# Reading the interface of a minibinder for a MarR-family regulator

The starting design is a helical minibinder of 94 residues that sits against a MarR-family transcriptional regulator from Betaproteobacteria, using its second, third and fourth helices.

Target sequence: MSQGSTDTPTLSNLLCYALYSSSLAMSRVYRPLLAGLSLTYPQYLVLMVLWTQDGLTVSDIGESLSLNSATLTPLLKRMETTGYIHRARSSDDERQVVVSLTGKGQQTRHESARIMACISEASGLSDKKMAEMCLQLNSLRDHLNQTA

Starting design: SARKRRILRKAKEYIDDFENGVADKLDDDDRRDFLAFIKDLRKSIRDGVRAGDPDQGQFIDLYAGIMDDLGNDPDLLQKFDDAFLKLFILLRLN

Co-folded model of the target and the binder:
């Protein structure tokens, strides 16, 4: 009888807390997996964006990750220093910085399948349940992003 | 208000403990970035509490920057996890 009252808010049934604490737990699971690649969790997210579409501006990456350019700039400098990306000013608009994968950045994509498998195991979710959860969370995000 | 001042005092305490536990363990470049993000975090929290509407977007945004500064050090990342959970509870649930 550990059932909490669903009609009275508690910490365990607050959606915002569940989302926040789960995101933090997810990053903790990623950290040892990424340490072997000398990547932080936010750096890995940048790679995932670029593996989908390379040659994006800093602001394009920020839109994909919901991060400001000011937050991304020092992170991207570190990724350039460790050899994952190149940054260059756009020839079309020198105010914009274009980010592209190096050979190392491209080859690191090979590790993503292994990392995904480890995350699946740590989550305790079947592939079907994980896919259902992603769909529900994406729908929630899209709904929350609508303005009145 | 007394409530807002109490929240700001606790938030400062949590951030001070985090900064003091981390800053001297970072190299000079990472420390500089870290302290800049911490300064922005303090300002964001102060402005949001005083306005009664904390900036959740900037708060989350600063997470990524600070987390990246800590690299892969598990002890520093544990301090991050502890501090930011305390801040979330303090700022979002009070």
């Amino acid at each position: 009888m550990s059932q909490g009252s669903t009609d009275t808010p508690t910490l365990s049934n607050l959606l915002c807390y569940a989302l926040y604490s789960s995101s933090l737990a997810m990053s903790r699971v990623y950290r040892p997996l990424l340490a072997g690649l000398s990547l932080t969790y936010p750096q890995y997210l940048v790679l995932m964006v670029l593996w989908t579409q390379d040659g994006l501006t800093v602001s394009d990456i920020g839109e994909s990750l919901s991060l400001n350019s000011a937050t991304l700039t020092p992170l991207l400098k570190r990724m350039e220093t460790t050899g994952y990306i190149h940054r260059a000013r756009s020839s079309d608009d020198e105010r914009q910085v274009v980010v592209s994968l190096t050979g190392k950045g491209q080859q690191t994509r090979h590790e993503s399948a292994r990392i995904m498998a480890c995350i699946s195991e740590a989550s305790g979710l079947s592939d079907k349940k994980m896919a259902e959860m992603c769909l529900q969370l994406n729908s929630l995000r899209d709904h929350l992003n609508q303005t009145a | 208000s007394a409530r807002k001042r109490r929240i700001l005092r606790k938030a400062k305490e949590y951030i001070d403990d985090f900064e003091n536990g981390v800053a001297d363990k970072l190299d000079d470049d990472d420390r500089r970035d870290f302290l800049a993000f911490i300064k922005d975090l303090r300002k964001s929290i102060r402005d949001g509490v005083r306005a009664g509407d904390p900036d959740q977007g900037q708060f989350i945004d600063l997470y990524a920057g600070i987390m990246d500064d800590l690299g892969n050090d598990p002890d520093l990342l544990q301090k991050f996890d502890d501090a930011f959970l305390k801040l979330f509870i303090l700022l979002r649930l009070n």

Binder helix 2 lies by target T71, P74 and R78. Helix 3 runs past target T40 to Q43 and also reaches L67, N68, T71 and R78. Helix 4 follows the target from L14 to R31, largely through nonpolar side chains.

Every verdict on binding, like every structure here, comes from a computed prediction of the interface, not a measurement. Each candidate is made from the best design so far and compared with it, and mutations are always in the binder.

## 1. Candidate D61E

Problem: Binder D61, in helix 3, rests against target L67 and T71 and hydrogen-bonds to N68 and T71. What does a longer acid do?

Solution: The mutation is predicted to diminish binding, so the starting design stays. The candidate cannot be placed reliably on the target; possibly the extra methylene pushes the carboxylate past its partners.

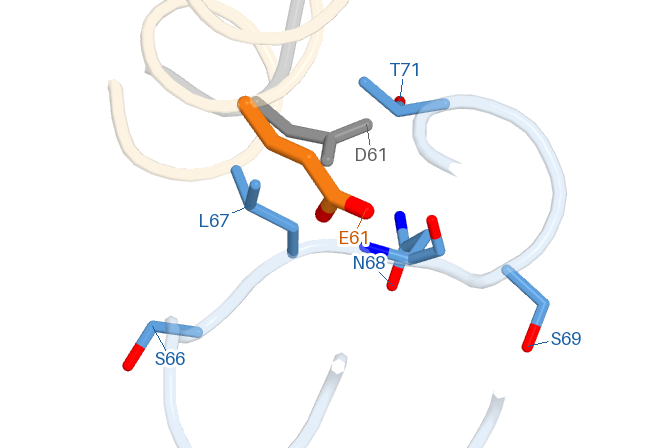
D61E overlaid on the earlier pose near target L67, N68 and T71, with the old side chain gray, the new one orange and target residues blue. Throughout, dashed lines are the polar contacts of just the one model drawn; the text counts only contacts that most of the models share.

## 2. Candidate D81F

Problem: In helix 4, binder D81 touches target L24 and R28 and forms a salt bridge with R31. How does phenylalanine compare?

Solution: It is predicted to diminish binding and is dropped. No trustworthy pose emerges, but a neutral ring cannot form the salt bridge, which may explain the loss.

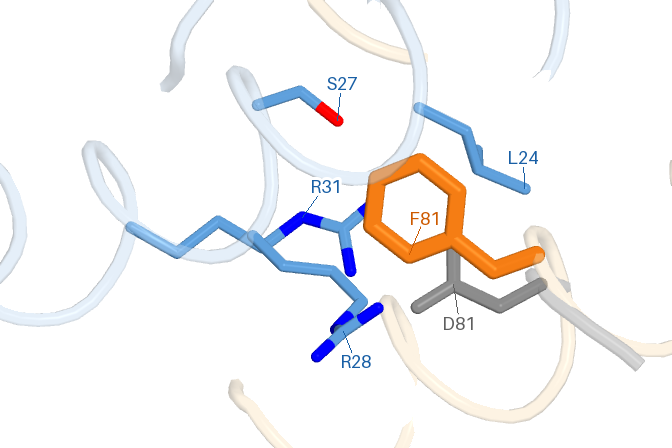
D81F overlaid on the earlier pose, with target L24, R28 and R31.

## 3. Candidate Y63I

Problem: Binder Y63, in helix 3, only grazes target Y20. What happens with isoleucine?

Solution: Predicted binding is essentially unchanged, and Y63 stays. I63 has no lasting contact with the target, suggesting that the tyrosine contributes little.

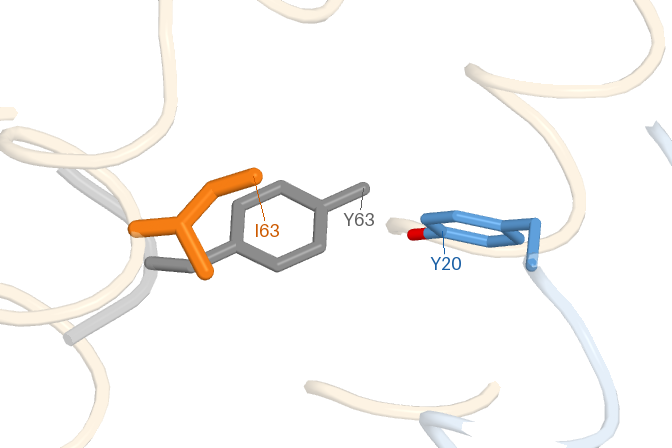
Y63I beside target Y20.

## 4. Candidate D61S

Problem: Serine replaces binder D61, which contacts target L67, N68 and T71. How does a small, neutral side chain fare?

Solution: Serine is predicted to boost binding greatly, giving a new best design so far. S61 keeps the L67 contact and the hydrogen bonds to N68 and T71, and its backbone now bonds to T71 too. Elsewhere, binder F37 gains target A70, while binder L85 loses Y17. A compact hydroxyl probably satisfies these polar partners without the cost of burying a charge.

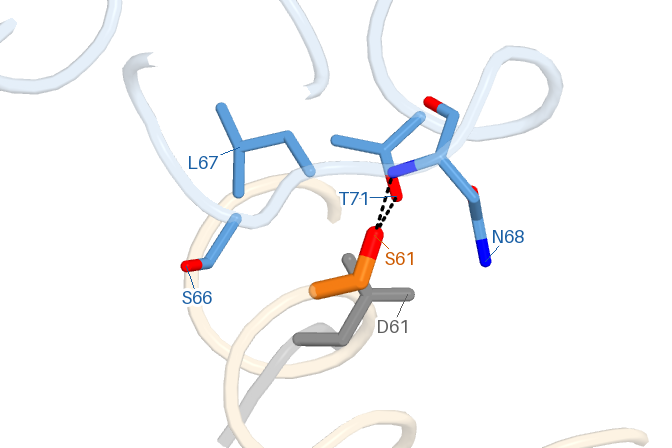
D61S among target S66, L67, N68 and T71.

## 5. Candidate A64S/D81Q

Problem: Binder A64, in helix 3, lies against target P42 and L67. Binder D81 touches target L24 and now pairs with both R28 and R31. What if both positions become neutral and polar?

Solution: Together the mutations are predicted to diminish binding sharply, and neither is kept. The pose is too uncertain to read. A hydroxyl among nonpolar neighbors and the loss of salt bridges are both plausible costs, but they cannot be separated here.

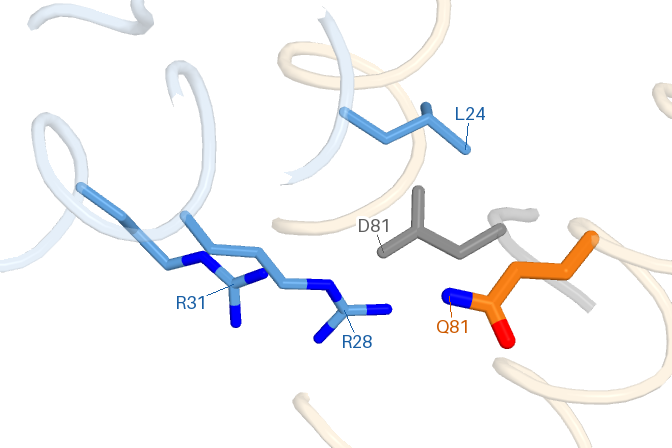
D81Q with target L24, R28 and R31.

## 6. Candidate Y63E

Problem: Binder Y63 now brushes target Y20 and L24. What does glutamate do in its place?

Solution: This mutation is predicted to boost binding and is carried forward. E63 lies against Y20 and hydrogen-bonds to it, a likely source of the gain that isoleucine cannot offer. Helix 4 adjusts as well: binder L85 gains target Y17 and L24, and binder I89 gains Y17, while binder D81 leaves L24 and binder F84 loses its backbone bond to Y20.

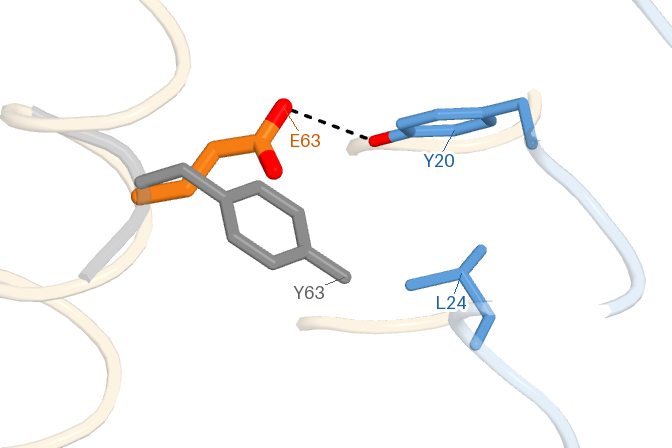
Y63E next to target Y20 and L24.

## 7. Candidate A64Y/L93V

Problem: Binder A64 meets target P42 and L67, and binder L93, at the end of helix 4, meets target L14. What follows when the first grows and the second shrinks?

Solution: The pair is predicted to boost binding, so both are kept. Y64 retains alanine's partners and adds target Y41 and L45, while V93 touches target L11 as well as L14. The ring plausibly covers a hydrophobic patch more fully, though neither mutation is tested alone.

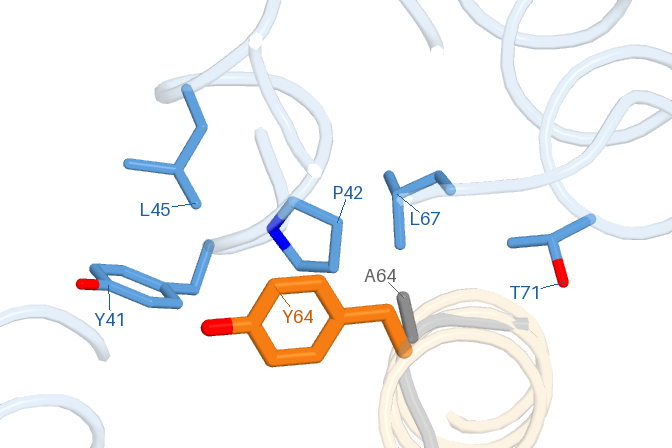
A64Y with target Y41, P42, L45 and L67.

## 8. Candidate S61Y

Problem: Binder S61 touches target L67 and hydrogen-bonds to N68 and T71. What if its hydroxyl sits on an aromatic ring?

Solution: Tyrosine is predicted to diminish binding severely, and S61 remains. There is no dependable pose to inspect, but the result with glutamate also suggests limited room here.

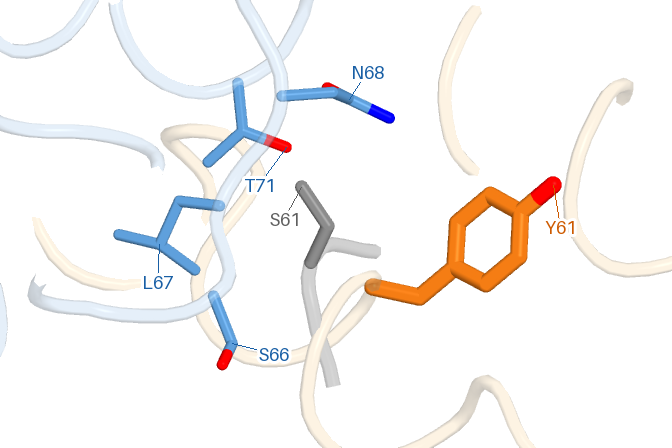
S61Y overlaid on the earlier pose, near target L67, N68 and T71.

## 9. Candidate F84Y

Problem: Binder F84, in helix 4, makes only glancing contact with target Y20. Does adding a hydroxyl matter?

Solution: The addition is predicted to diminish binding, so F84 stays. Y84 touches Y20 just as lightly, and the contacts do not explain the loss.

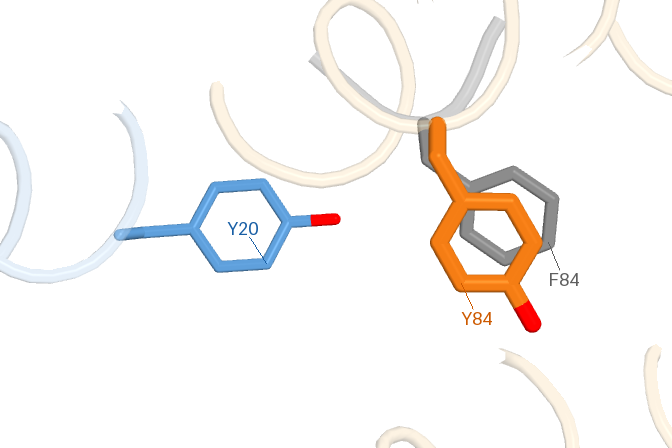
F84Y beside target Y20.

## 10. Candidate D69S

Problem: Binder D69, in helix 3, forms a salt bridge with target R78. What is the effect of serine?

Solution: Serine is predicted to boost binding and joins the best design so far. S69 hardly reaches R78, while binder F37 picks up target P74. Binder D30, D33 and D68 also pair with R78, so removing an acid may ease repulsion in a crowded cluster.

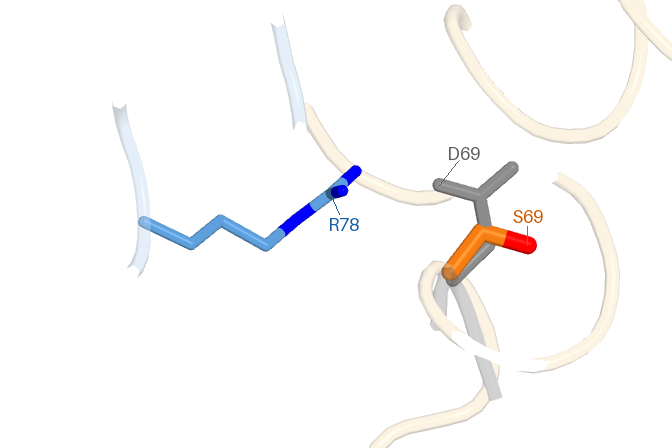
D69S near target R78.

## 11. Candidate R92F

Problem: Binder R92, late in helix 4, has no persistent partner on the target. Does phenylalanine change anything?

Solution: R92F is predicted to boost binding and is retained. F92 merely skims target C16, but binder F59 and I60 now meet target Y20. Binder S61 trades a hydrogen bond to N68 for close packing, and binder F37 and F88 lose target A70 and Y17, respectively. The benefit may be indirect, through a small change in how the helices settle.

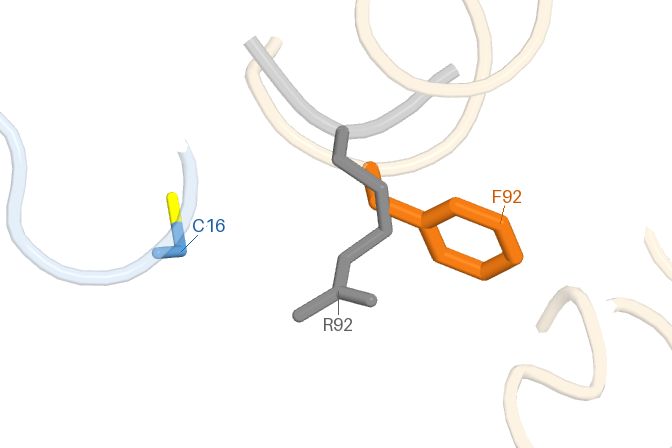
R92F near target C16.

## 12. Candidate S61F/V93M

Problem: Binder S61 nestles against target L67 and N68, bonding to the N68 backbone and to T71. Binder V93 now only grazes target L11, L14 and C16. How do larger nonpolar residues fare?

Solution: The combination is predicted to diminish binding and is set aside. F61 keeps the packing and its backbone bond to T71 but lacks serine's side-chain hydrogen bonds, and M93 reaches target N13 and Y17. Binder Y64 loses L45, and binder F84 loses a backbone bond to Y20 that it had regained. The missing hydroxyl is a reasonable suspect, although M93 may contribute.

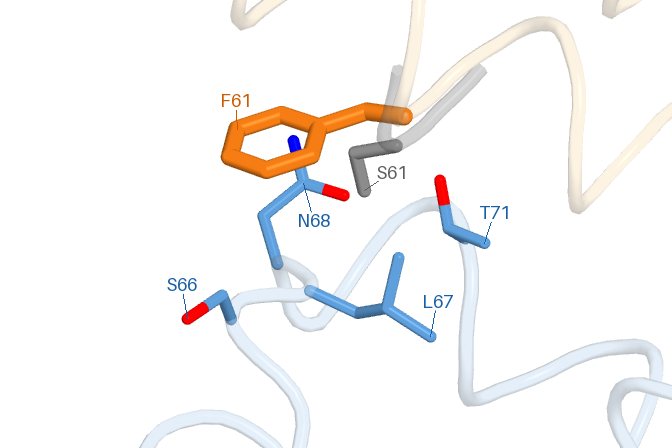
S61F among target S66, L67, N68 and T71.

## 13. Candidate D30Q/L62E

Problem: Binder D30, in helix 2, has a salt bridge to target R78, and binder L62, in helix 3, lightly touches target T71. What if the first loses a charge and the second gains one?

Solution: These mutations are predicted to diminish binding greatly, and both are dropped. The binder takes a different pose, with Q30 lacking a stable contact and E62 meeting target S27 and P42, hydrogen-bonding to S27 and pairing with R31. Those contacts apparently fail to make up for the altered fit.

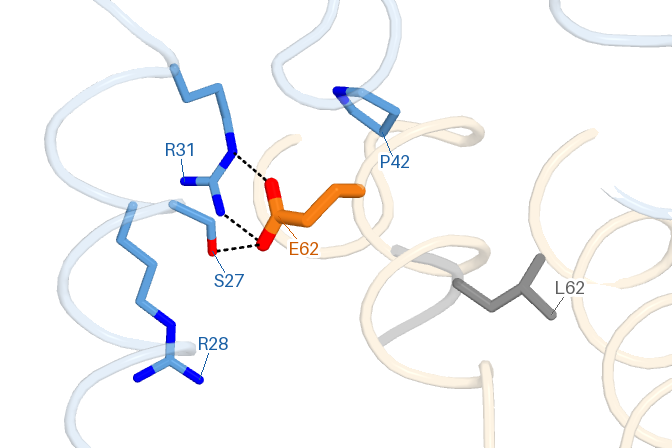
L62E with target S27, R31 and P42, the old binder overlaid on the new pose.

## 14. Candidate F88L

Problem: In helix 4, binder F88 presses against target C16 and Y20. How does leucine, also hydrophobic, compare?

Solution: Leucine is predicted to diminish binding steeply, so F88 stays. L88 keeps Y20 but misses C16. Farther away, binder Y64 loses target Y41 and L45, and binder S61 swaps packing with N68 for a hydrogen bond. The ring's reach probably helps seat the whole binder.

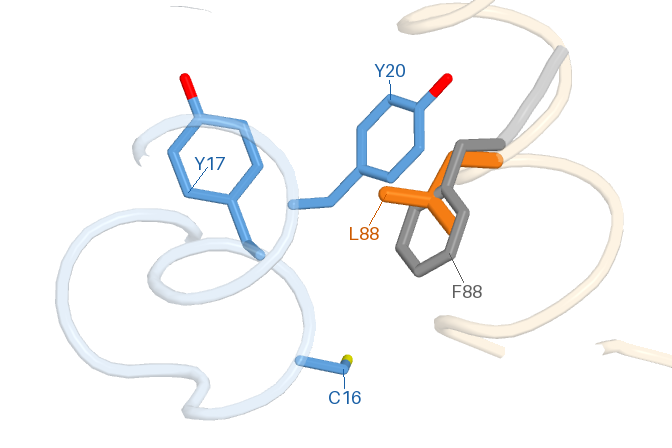
F88L with target C16, Y17 and Y20.

## 15. Candidate D30Q

Problem: Binder D30, paired with target R78, becomes glutamine with no accompanying mutation. What results?

Solution: Predicted binding holds about level, and the best design so far stands. Q30 makes no regular target contact, so this salt bridge seems dispensable. That points to L62E, alone or in combination, as the cause of the loss in candidate 13.

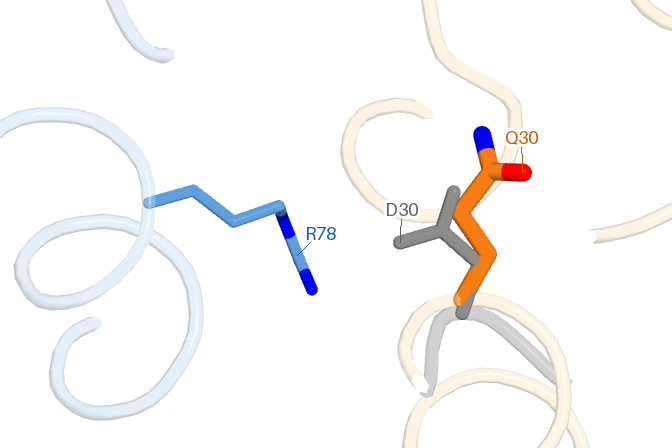
D30Q near target R78.

## 16. Candidate L85Y

Problem: Binder L85, in helix 4, sits against target Y17 and Y20. What does another tyrosine do here?

Solution: Little change in binding is predicted, and L85 stays. Y85 keeps Y17 and exchanges Y20 for target S21 and L24, while binder D81 loses its renewed contact with L24. Gains and losses may simply cancel.

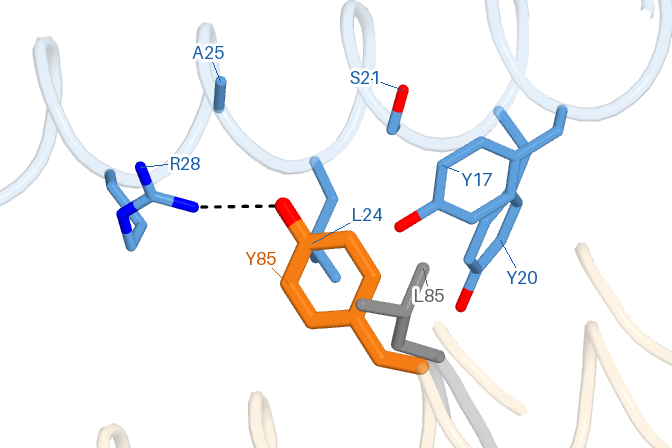
L85Y with target Y17, Y20, S21 and L24.

## 17. Candidate M67V

Problem: Binder M67, in helix 3, spans target S27, Y41 and P42. How does a short, branched side chain behave?

Solution: Valine is predicted to diminish binding and is not adopted. V67 reaches only P42. Binder S61, Y64 and D81 lose packing with target N68, Y41 and L24, respectively, although binder D33 gains P74 and binder F37 gains A70. Methionine's length and flexibility probably let it bridge surfaces that valine cannot.

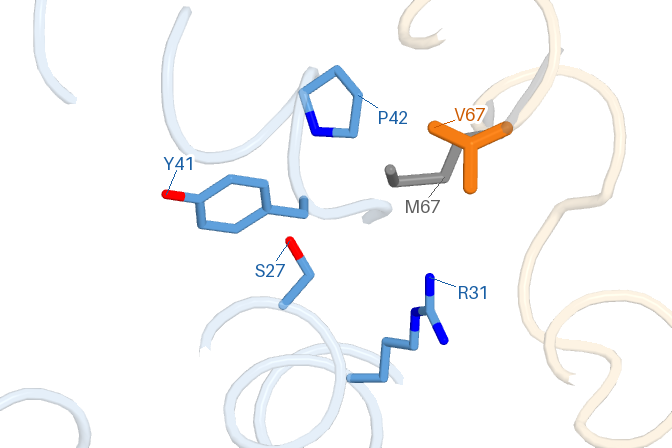
M67V with target S27, Y41 and P42.

## 18. Candidate Q58N

Problem: Binder Q58, in helix 3, is in faint contact with target N68. What does a shorter amide do?

Solution: Binding is predicted to stay much the same, so Q58 remains. N58 hydrogen-bonds to N68, but that bond may only replace one to water.

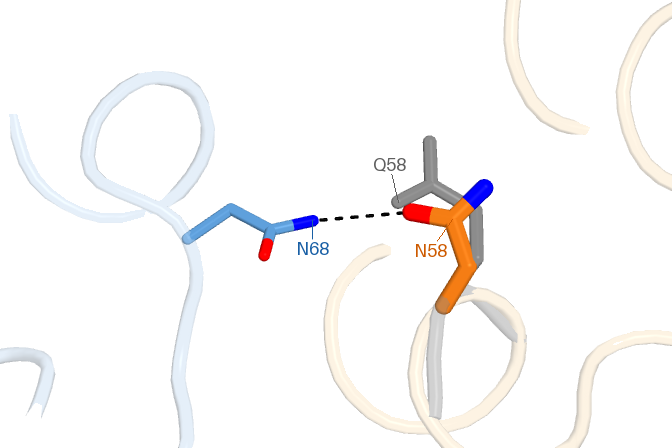
Q58N beside target N68.

## The final design and what the target wants

The best design overall is candidate 11, which carries D61S/Y63E/A64Y/D69S/R92F/L93V. Together these mutations are predicted to boost binding greatly over the start, and the interface is modelled with confidence.

Final design: SARKRRILRKAKEYIDDFENGVADKLDDDDRRDFLAFIKDLRKSIRDGVRAGDPDQGQFISLEYGIMDSLGNDPDLLQKFDDAFLKLFILLFVN

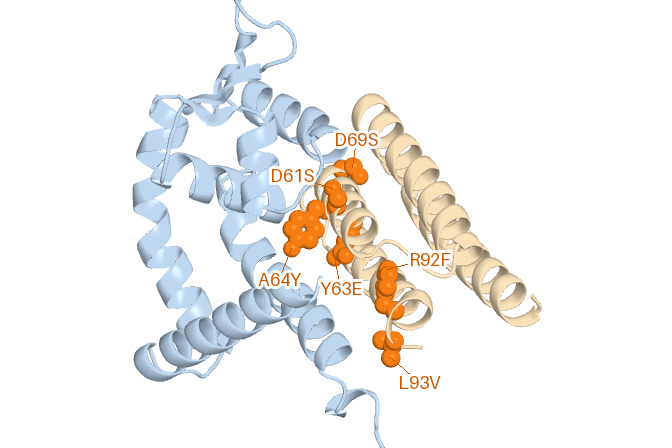
The whole final complex, with the target pale blue, the binder pale orange and side chains that differ from the start as orange spheres.

In binder helix 3, the predictions favor a small hydrogen-bonding serine at 61, facing target N68 and T71, and a glutamate at 63 that bonds to target Y20. Over the patch around target Y41 and P42, they favor a long, flexible methionine at 67 and a tyrosine at 64, though the latter is judged only together with V93.

In helix 4, they favor phenylalanine at 88, against target C16 and Y20, and also at 84 and 92, where the reasons are less clear. An acid at 81 suits target R28 and R31. Binder D68 links target T40, Q43 and R78 but is never varied, and R78 does not appear to need every nearby acid: serine is preferred at 69, and glutamine is tolerated at 30.

The predictions argue against bulk or negative charge at 61, shorter side chains at 67 or 88, an added hydroxyl at 84, losing the acid at 81 and, probably, adding one at 62. They tend to favor a new contact only when the rest of the interface stays well seated.